Student: The target is a YopX family protein from Lactiplantibacillus plantarum: MAKMIKFRAWYMPFGKYGAMQEMVYSRASHILALAETEPEKYIPEQFTGLTDVNGKEIYIGDIVKVWSDVSELTMEPTVNEIVSEDLFGKPGVFLKPAGPHLFEPCLYDSRSNQFEVIGNVHENAELLEEDK

The starting binder is a nanobody: QVQLQESGGGLVQAGGSLRLSCAASGRTDSIVAMGWYRQAPGKERELVATITNKGGTIYADSVRGRFTIARDNAKNTVYLQMNSLNPEDTAVYYCNAAILTRSPSDEYDYWGQGTQVTVSS

Where do they meet?

Tutor: Numbering each chain sequentially, the target site runs from a strand at E22 to V24, through the Y25 to R27 loop, along a helix from S29 to T37, and on to Y42. The binder's CDR3 lies along the strand and loop, while CDR2 faces the helix. All structures and binding outcomes here are predictions from modelled complexes, not measurements.

Student: Each variant mutates the reference, the best binder so far. Is I58V/D109Q predicted to strengthen or weaken binding?

Tutor: To weaken it greatly. Binder I58 packs against target A33 and E36, and D109 forms a salt bridge with target R27. Valine is shorter and glutamine uncharged, so either could matter, but the variant has no reliable pose to inspect.

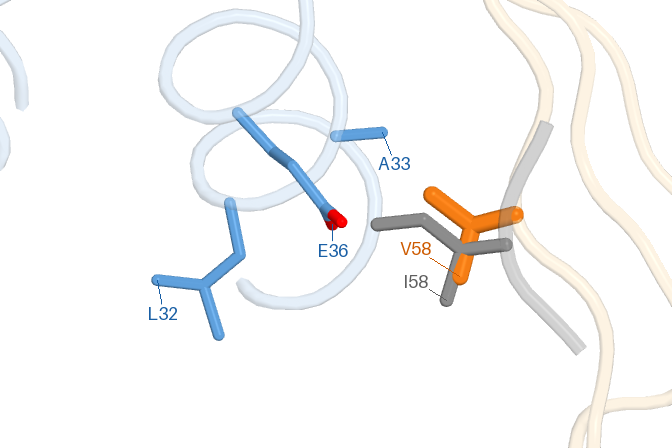
I58V near target L32, A33 and E36, with the old side chain gray, the new orange and target residues blue. Here and below, any dashes link polar atoms that lie close in one sampled model; only those that persist from model to model count as bonds in the text.

Student: Should A98H/T101Y/Y108N be avoided?

Tutor: Yes, predicted binding drops sharply. In the reference, A98 touches target H30, T101 makes a backbone hydrogen bond with target Y25, and Y108 covers target S26 and R27. Crowding or the lost ring may be responsible, but the new pose is uncertain.

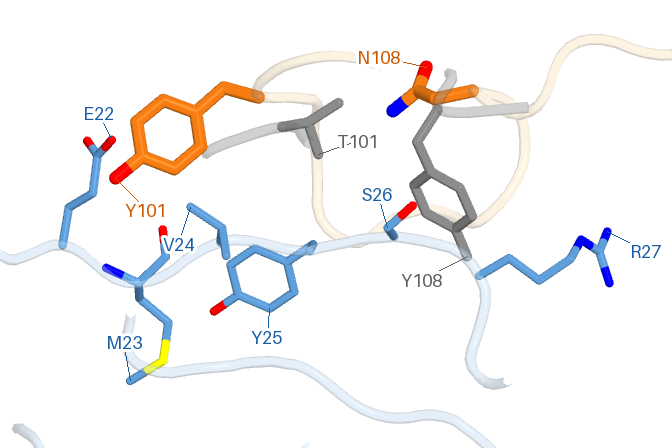
T101Y/Y108N laid onto the reference pose, beside target E22 to R27.

Student: Does G56N/T101F/Y108Q favour binding or disfavour it?

Tutor: The prediction strongly disfavours it, again without a dependable pose. Binder G56 only grazes target T37. Like the previous variant, this one puts a ring at 101 and removes one at 108, so those effects remain entangled.

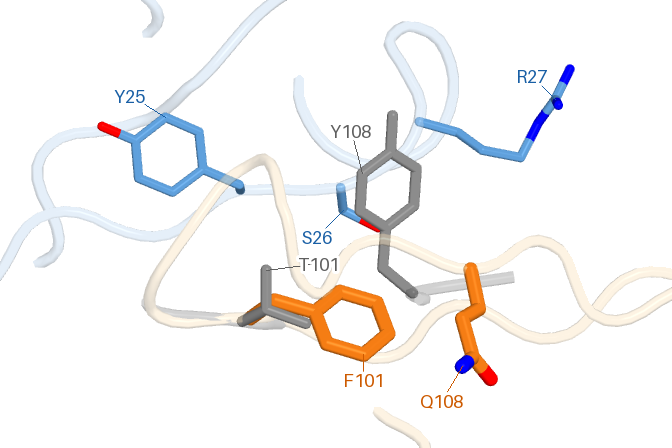
T101F/Y108Q with target Y25, S26 and R27.

Student: Could D29F/I58L/T101V boost affinity?

Tutor: Yes, a boost is predicted, and this becomes the reference. V101 keeps the backbone bond to target Y25 and adds packing against it, plausibly because a methyl suits that ring better than threonine's hydroxyl. L58 touches the target helix more lightly than I58, and binder position 29 has no steady contact before or after. No mutation can be credited alone.

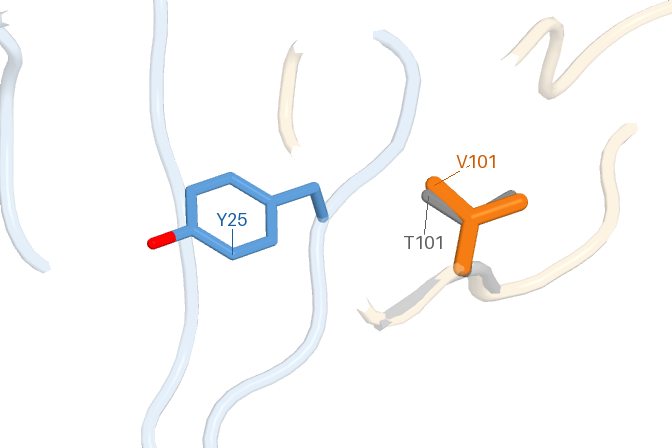
T101V beside target Y25.

Student: Is I99M/P104H a stronger or weaker binder than the reference?

Tutor: Much weaker, by prediction. Binder 99 keeps its backbone bond to target S26, and 104 still packs against target Y25, so the contacts don't explain it. Proline's rigidity may help shape CDR3.

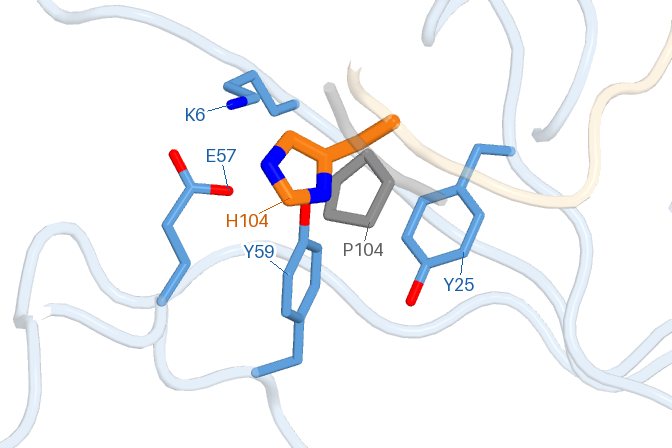
P104H with target K6, Y25, E57 and Y59.

Student: Is L58I/I99T/V101T expected to strengthen or weaken binding?

Tutor: To weaken it. I58 packs against target L32 and A33, and T99 retains the backbone bond. However, T101 loses the packing on target Y25, and binder T50 trades a hydrogen bond to target H30 for packing. That fits a benefit from valine at 101 without isolating it.

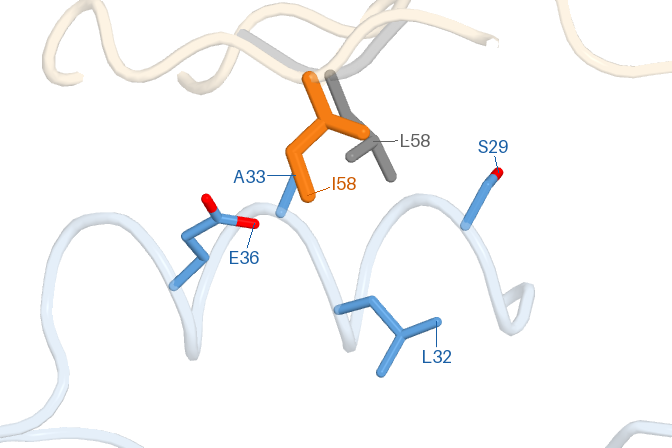
L58I with target S29, L32, A33 and E36.

Student: Should I99V/L100T/S103N be avoided?

Tutor: Yes, modelled binding falls. Binder 99 still bonds to target S26 and 100 still touches target V24, while 103 loses its faint contact with target Y25. Polar threonine may suit V24 less well than leucine does.

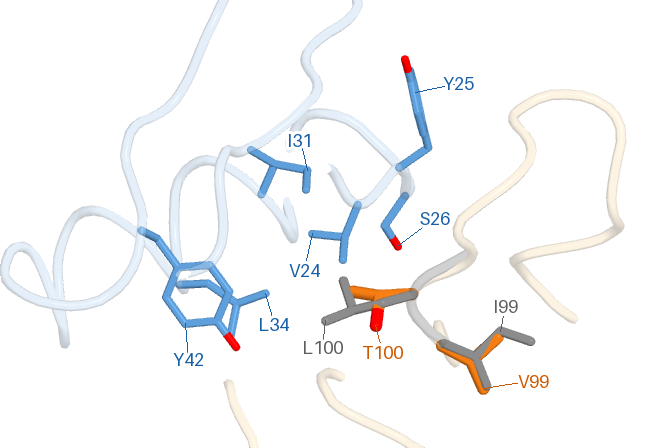
I99V/L100T with target V24, Y25, S26, I31, L34 and Y42.

Student: Does I99L/S103T favour binding or disfavour it?

Tutor: It is predicted to disfavour it. The backbone bond to target S26 and the light touch on target Y25 both persist, leaving no clear cause.

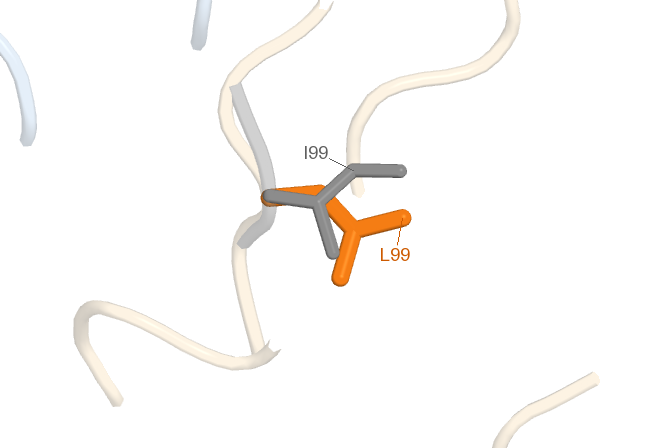
I99L, with no target residue close enough to draw.

Student: Could T50F/G56N raise affinity?

Tutor: Yes, predicted affinity rises, making this the reference. In CDR2, F50 gives up threonine's hydrogen bond to target H30 and packs against target A33 and L34, a nonpolar patch that should suit a phenyl ring. N56 hydrogen-bonds to the backbone of target T37, which glycine only grazed.

Nearby, binder Y37 gains a hydrogen bond to target H30, and binder T52 shifts from target A33 to bond with E38. Binder A33 and L47 lose their packing on target H30 and S29, respectively. The gain belongs to the pair, since neither mutation appears alone.

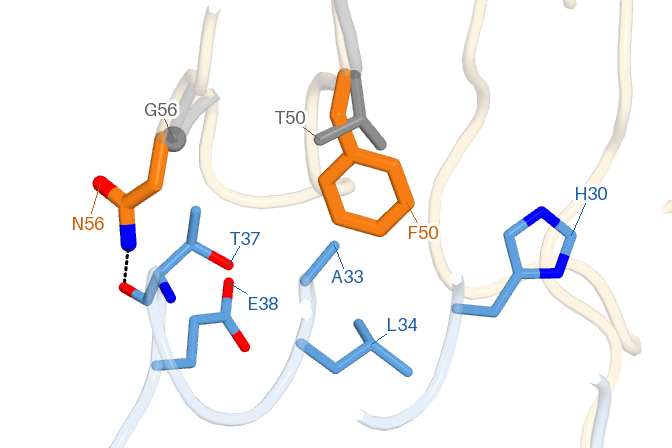
T50F/G56N with target H30, A33, L34, T37 and E38, the old binder laid onto the new pose.

Student: Is N53R/S105N/D106E stronger or weaker than the reference?

Tutor: Weaker, the model says. None of these positions steadily contacts the target before or after, so any effect is presumably indirect.

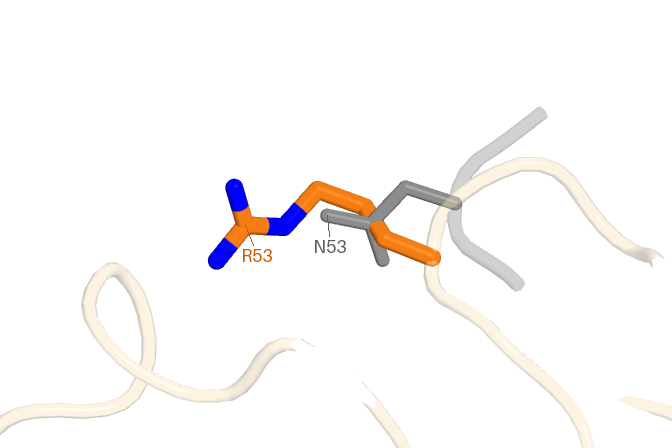
N53R, with no target residue near enough to show.

Student: Is S103P/S105N predicted to strengthen or weaken binding?

Tutor: To weaken it. N105 stays out of contact. P103 packs against target Y25, which serine only brushed, and binder Y108 joins it, but P104 loses that contact. Binder V32 and N96 also lose packing on target L34 and H30. Adjacent prolines may reshape the loop at a cost that outweighs the new contacts.

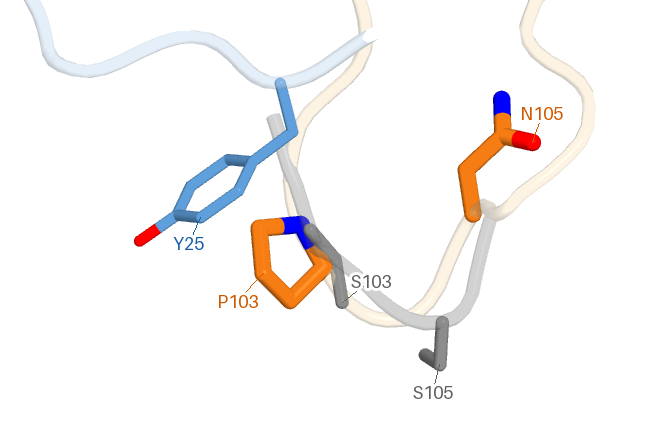
S103P/S105N near target Y25.

Student: Should N56Q/D109G be avoided?

Tutor: Yes, computed binding drops steeply. The longer Q56 bonds to target E36 instead of the T37 backbone, and G109 loses the salt bridge to target R27. Binder K54 also loses its bridge to target E40. New packing elsewhere apparently cannot compensate.

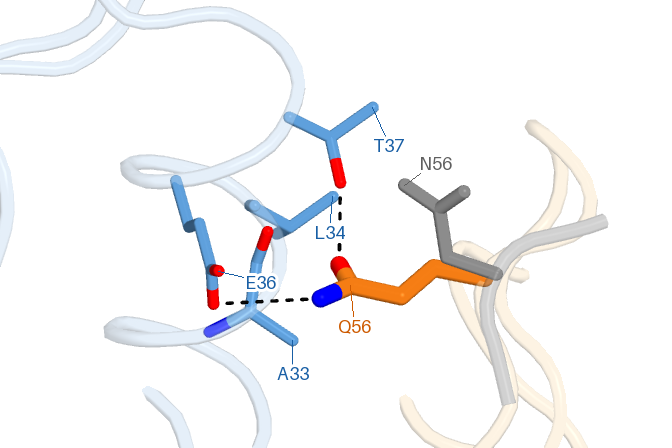
N56Q with target A33, L34, E36 and T37, the old binder laid onto the new pose.

Student: Does V101F/S103I/D109N favour binding or disfavour it?

Tutor: The prediction disfavours it. F101 keeps both the backbone bond and the packing with target Y25, and I103 still just skims it. N109 replaces the salt bridge to target R27 with a neutral hydrogen bond, a plausible cost.

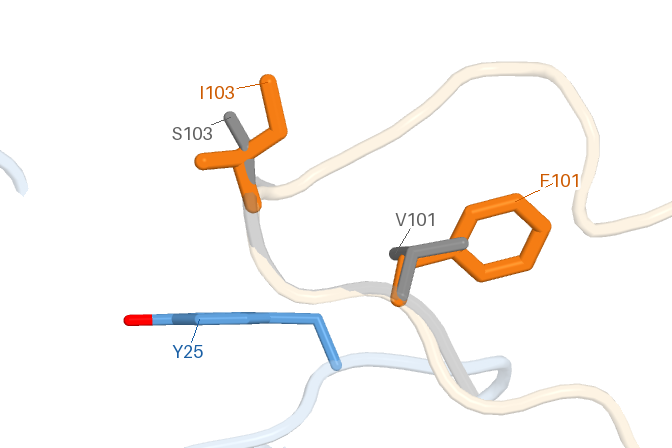
V101F/S103I beside target Y25.

Student: Could T52S/N56M/D109E boost affinity?

Tutor: No, a large loss is predicted. E109 preserves the bridge to target R27, but S52 loses its hydrogen bond and most of its contact with target E38. M56 packs against target T37 and E38 but cannot donate asparagine's hydrogen bond, and the bridge from binder K54 to target E40 disappears. CDR2 looks the likelier source of the loss.

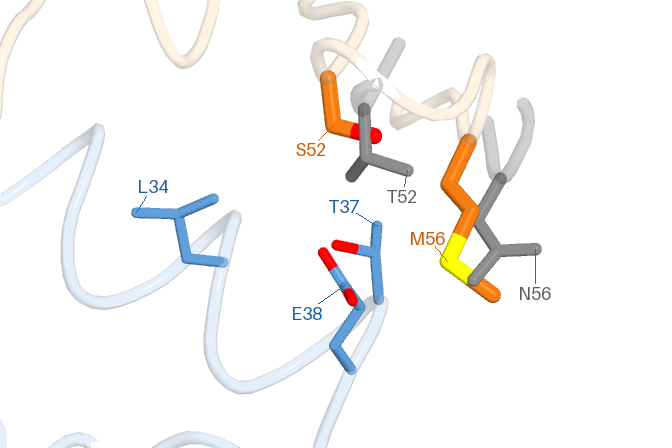
T52S/N56M with target L34, T37 and E38.

Student: Is F50Y/P104L stronger or weaker than the reference?

Tutor: Far weaker in the prediction. Y50 leaves target L34 and hydrogen-bonds to target H30, while binder Y37 loses its own bond to H30 and K54 loses its salt bridge. L104 still packs against target Y25. The added hydroxyl may disturb the fit, though the other variant lacking P104 also fares very poorly.

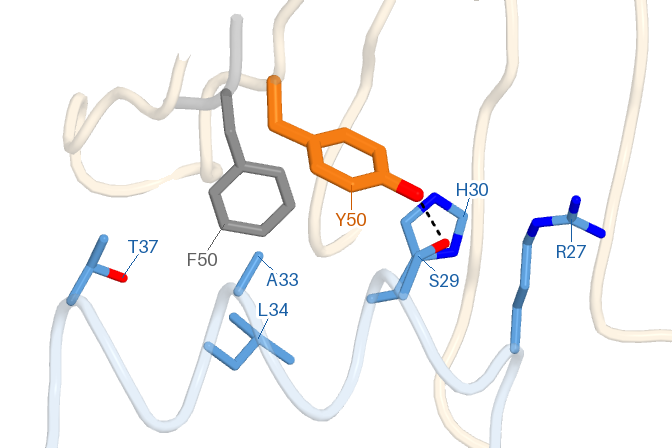
F50Y with target R27, S29, H30, A33, L34 and T37.

Student: Is F50V/N56D/I99P expected to strengthen or weaken binding?

Tutor: To weaken it substantially. The smaller V50 touches target H30 and A33 but misses L34. D56 loses the bond to target T37 and brings negative charge near target E36 and E38. Binder Y37 and T52 lose their hydrogen bonds to target H30 and E38, although P99 keeps the backbone bond to target S26.

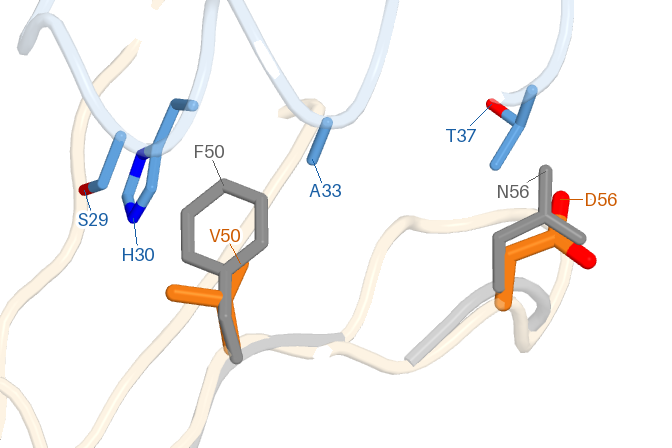
F50V/N56D with target S29, H30, A33 and T37, the old binder laid onto the new pose.

Student: Should L58Y/V101L be avoided?

Tutor: Yes, predicted binding declines. Y58 packs against target A33 and E36, as leucine does in this reference. L101 keeps the backbone bond to target Y25 but loses the packing, perhaps because its shape fits less well than valine's.

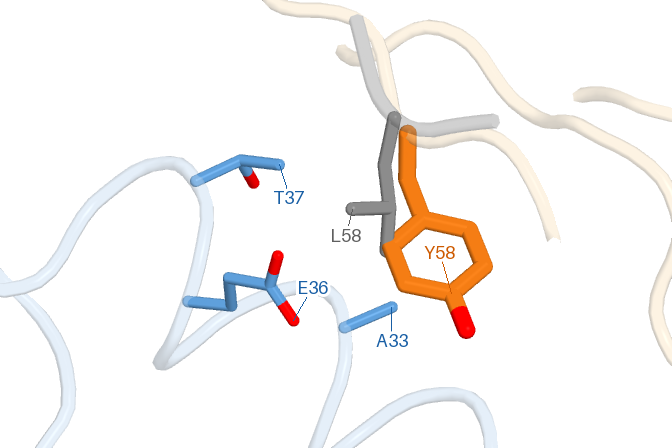
L58Y with target A33, E36 and T37.

Student: Which design comes out best?

Tutor: The one carrying D29F/T50F/G56N/I58L/T101V, which has a confidently modelled interface and is predicted to bind far better than the start: QVQLQESGGGLVQAGGSLRLSCAASGRTFSIVAMGWYRQAPGKERELVAFITNKGNTLYADSVRGRFTIARDNAKNTVYLQMNSLNPEDTAVYYCNAAILVRSPSDEYDYWGQGTQVTVSS

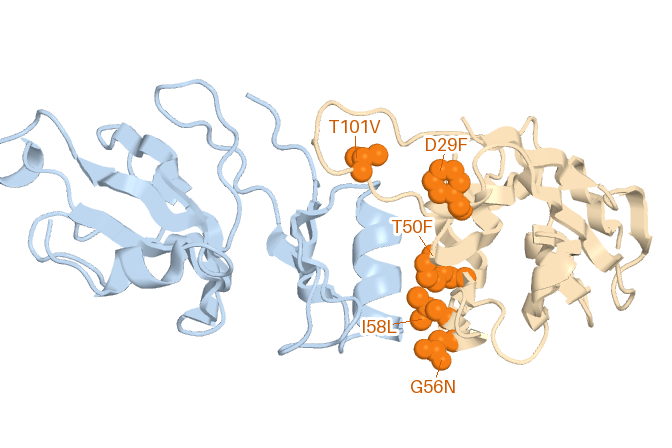
The final complex, with the target pale blue, the binder pale orange and the mutated side chains as orange spheres.

Student: So what does this target want from a binder?

Tutor: Along the target helix, the predictions favour a nonpolar ring at binder 50 against A33 and L34, leucine at 58, and short hydrogen-bonding side chains at 52 and 56 for E38 and the T37 backbone. Binder Y37 and N96 bond to target H30.

Along the strand and loop, they favour backbone bonds from binder I99 and V101, with nonpolar packing from L100 on target V24 and from V101 and P104 on target Y25. Binder Y108 and W111 cover target R27. Complementary charges complete the interface, with binder D109, R102 and K54 pairing with target R27, E22 and E40, respectively.

The predictions discourage replacing I99, P104 or Y108, neutralizing D109, and swapping F50 or N56 even for close relatives. Every variant combines mutations, so these preferences are inferences about individual positions.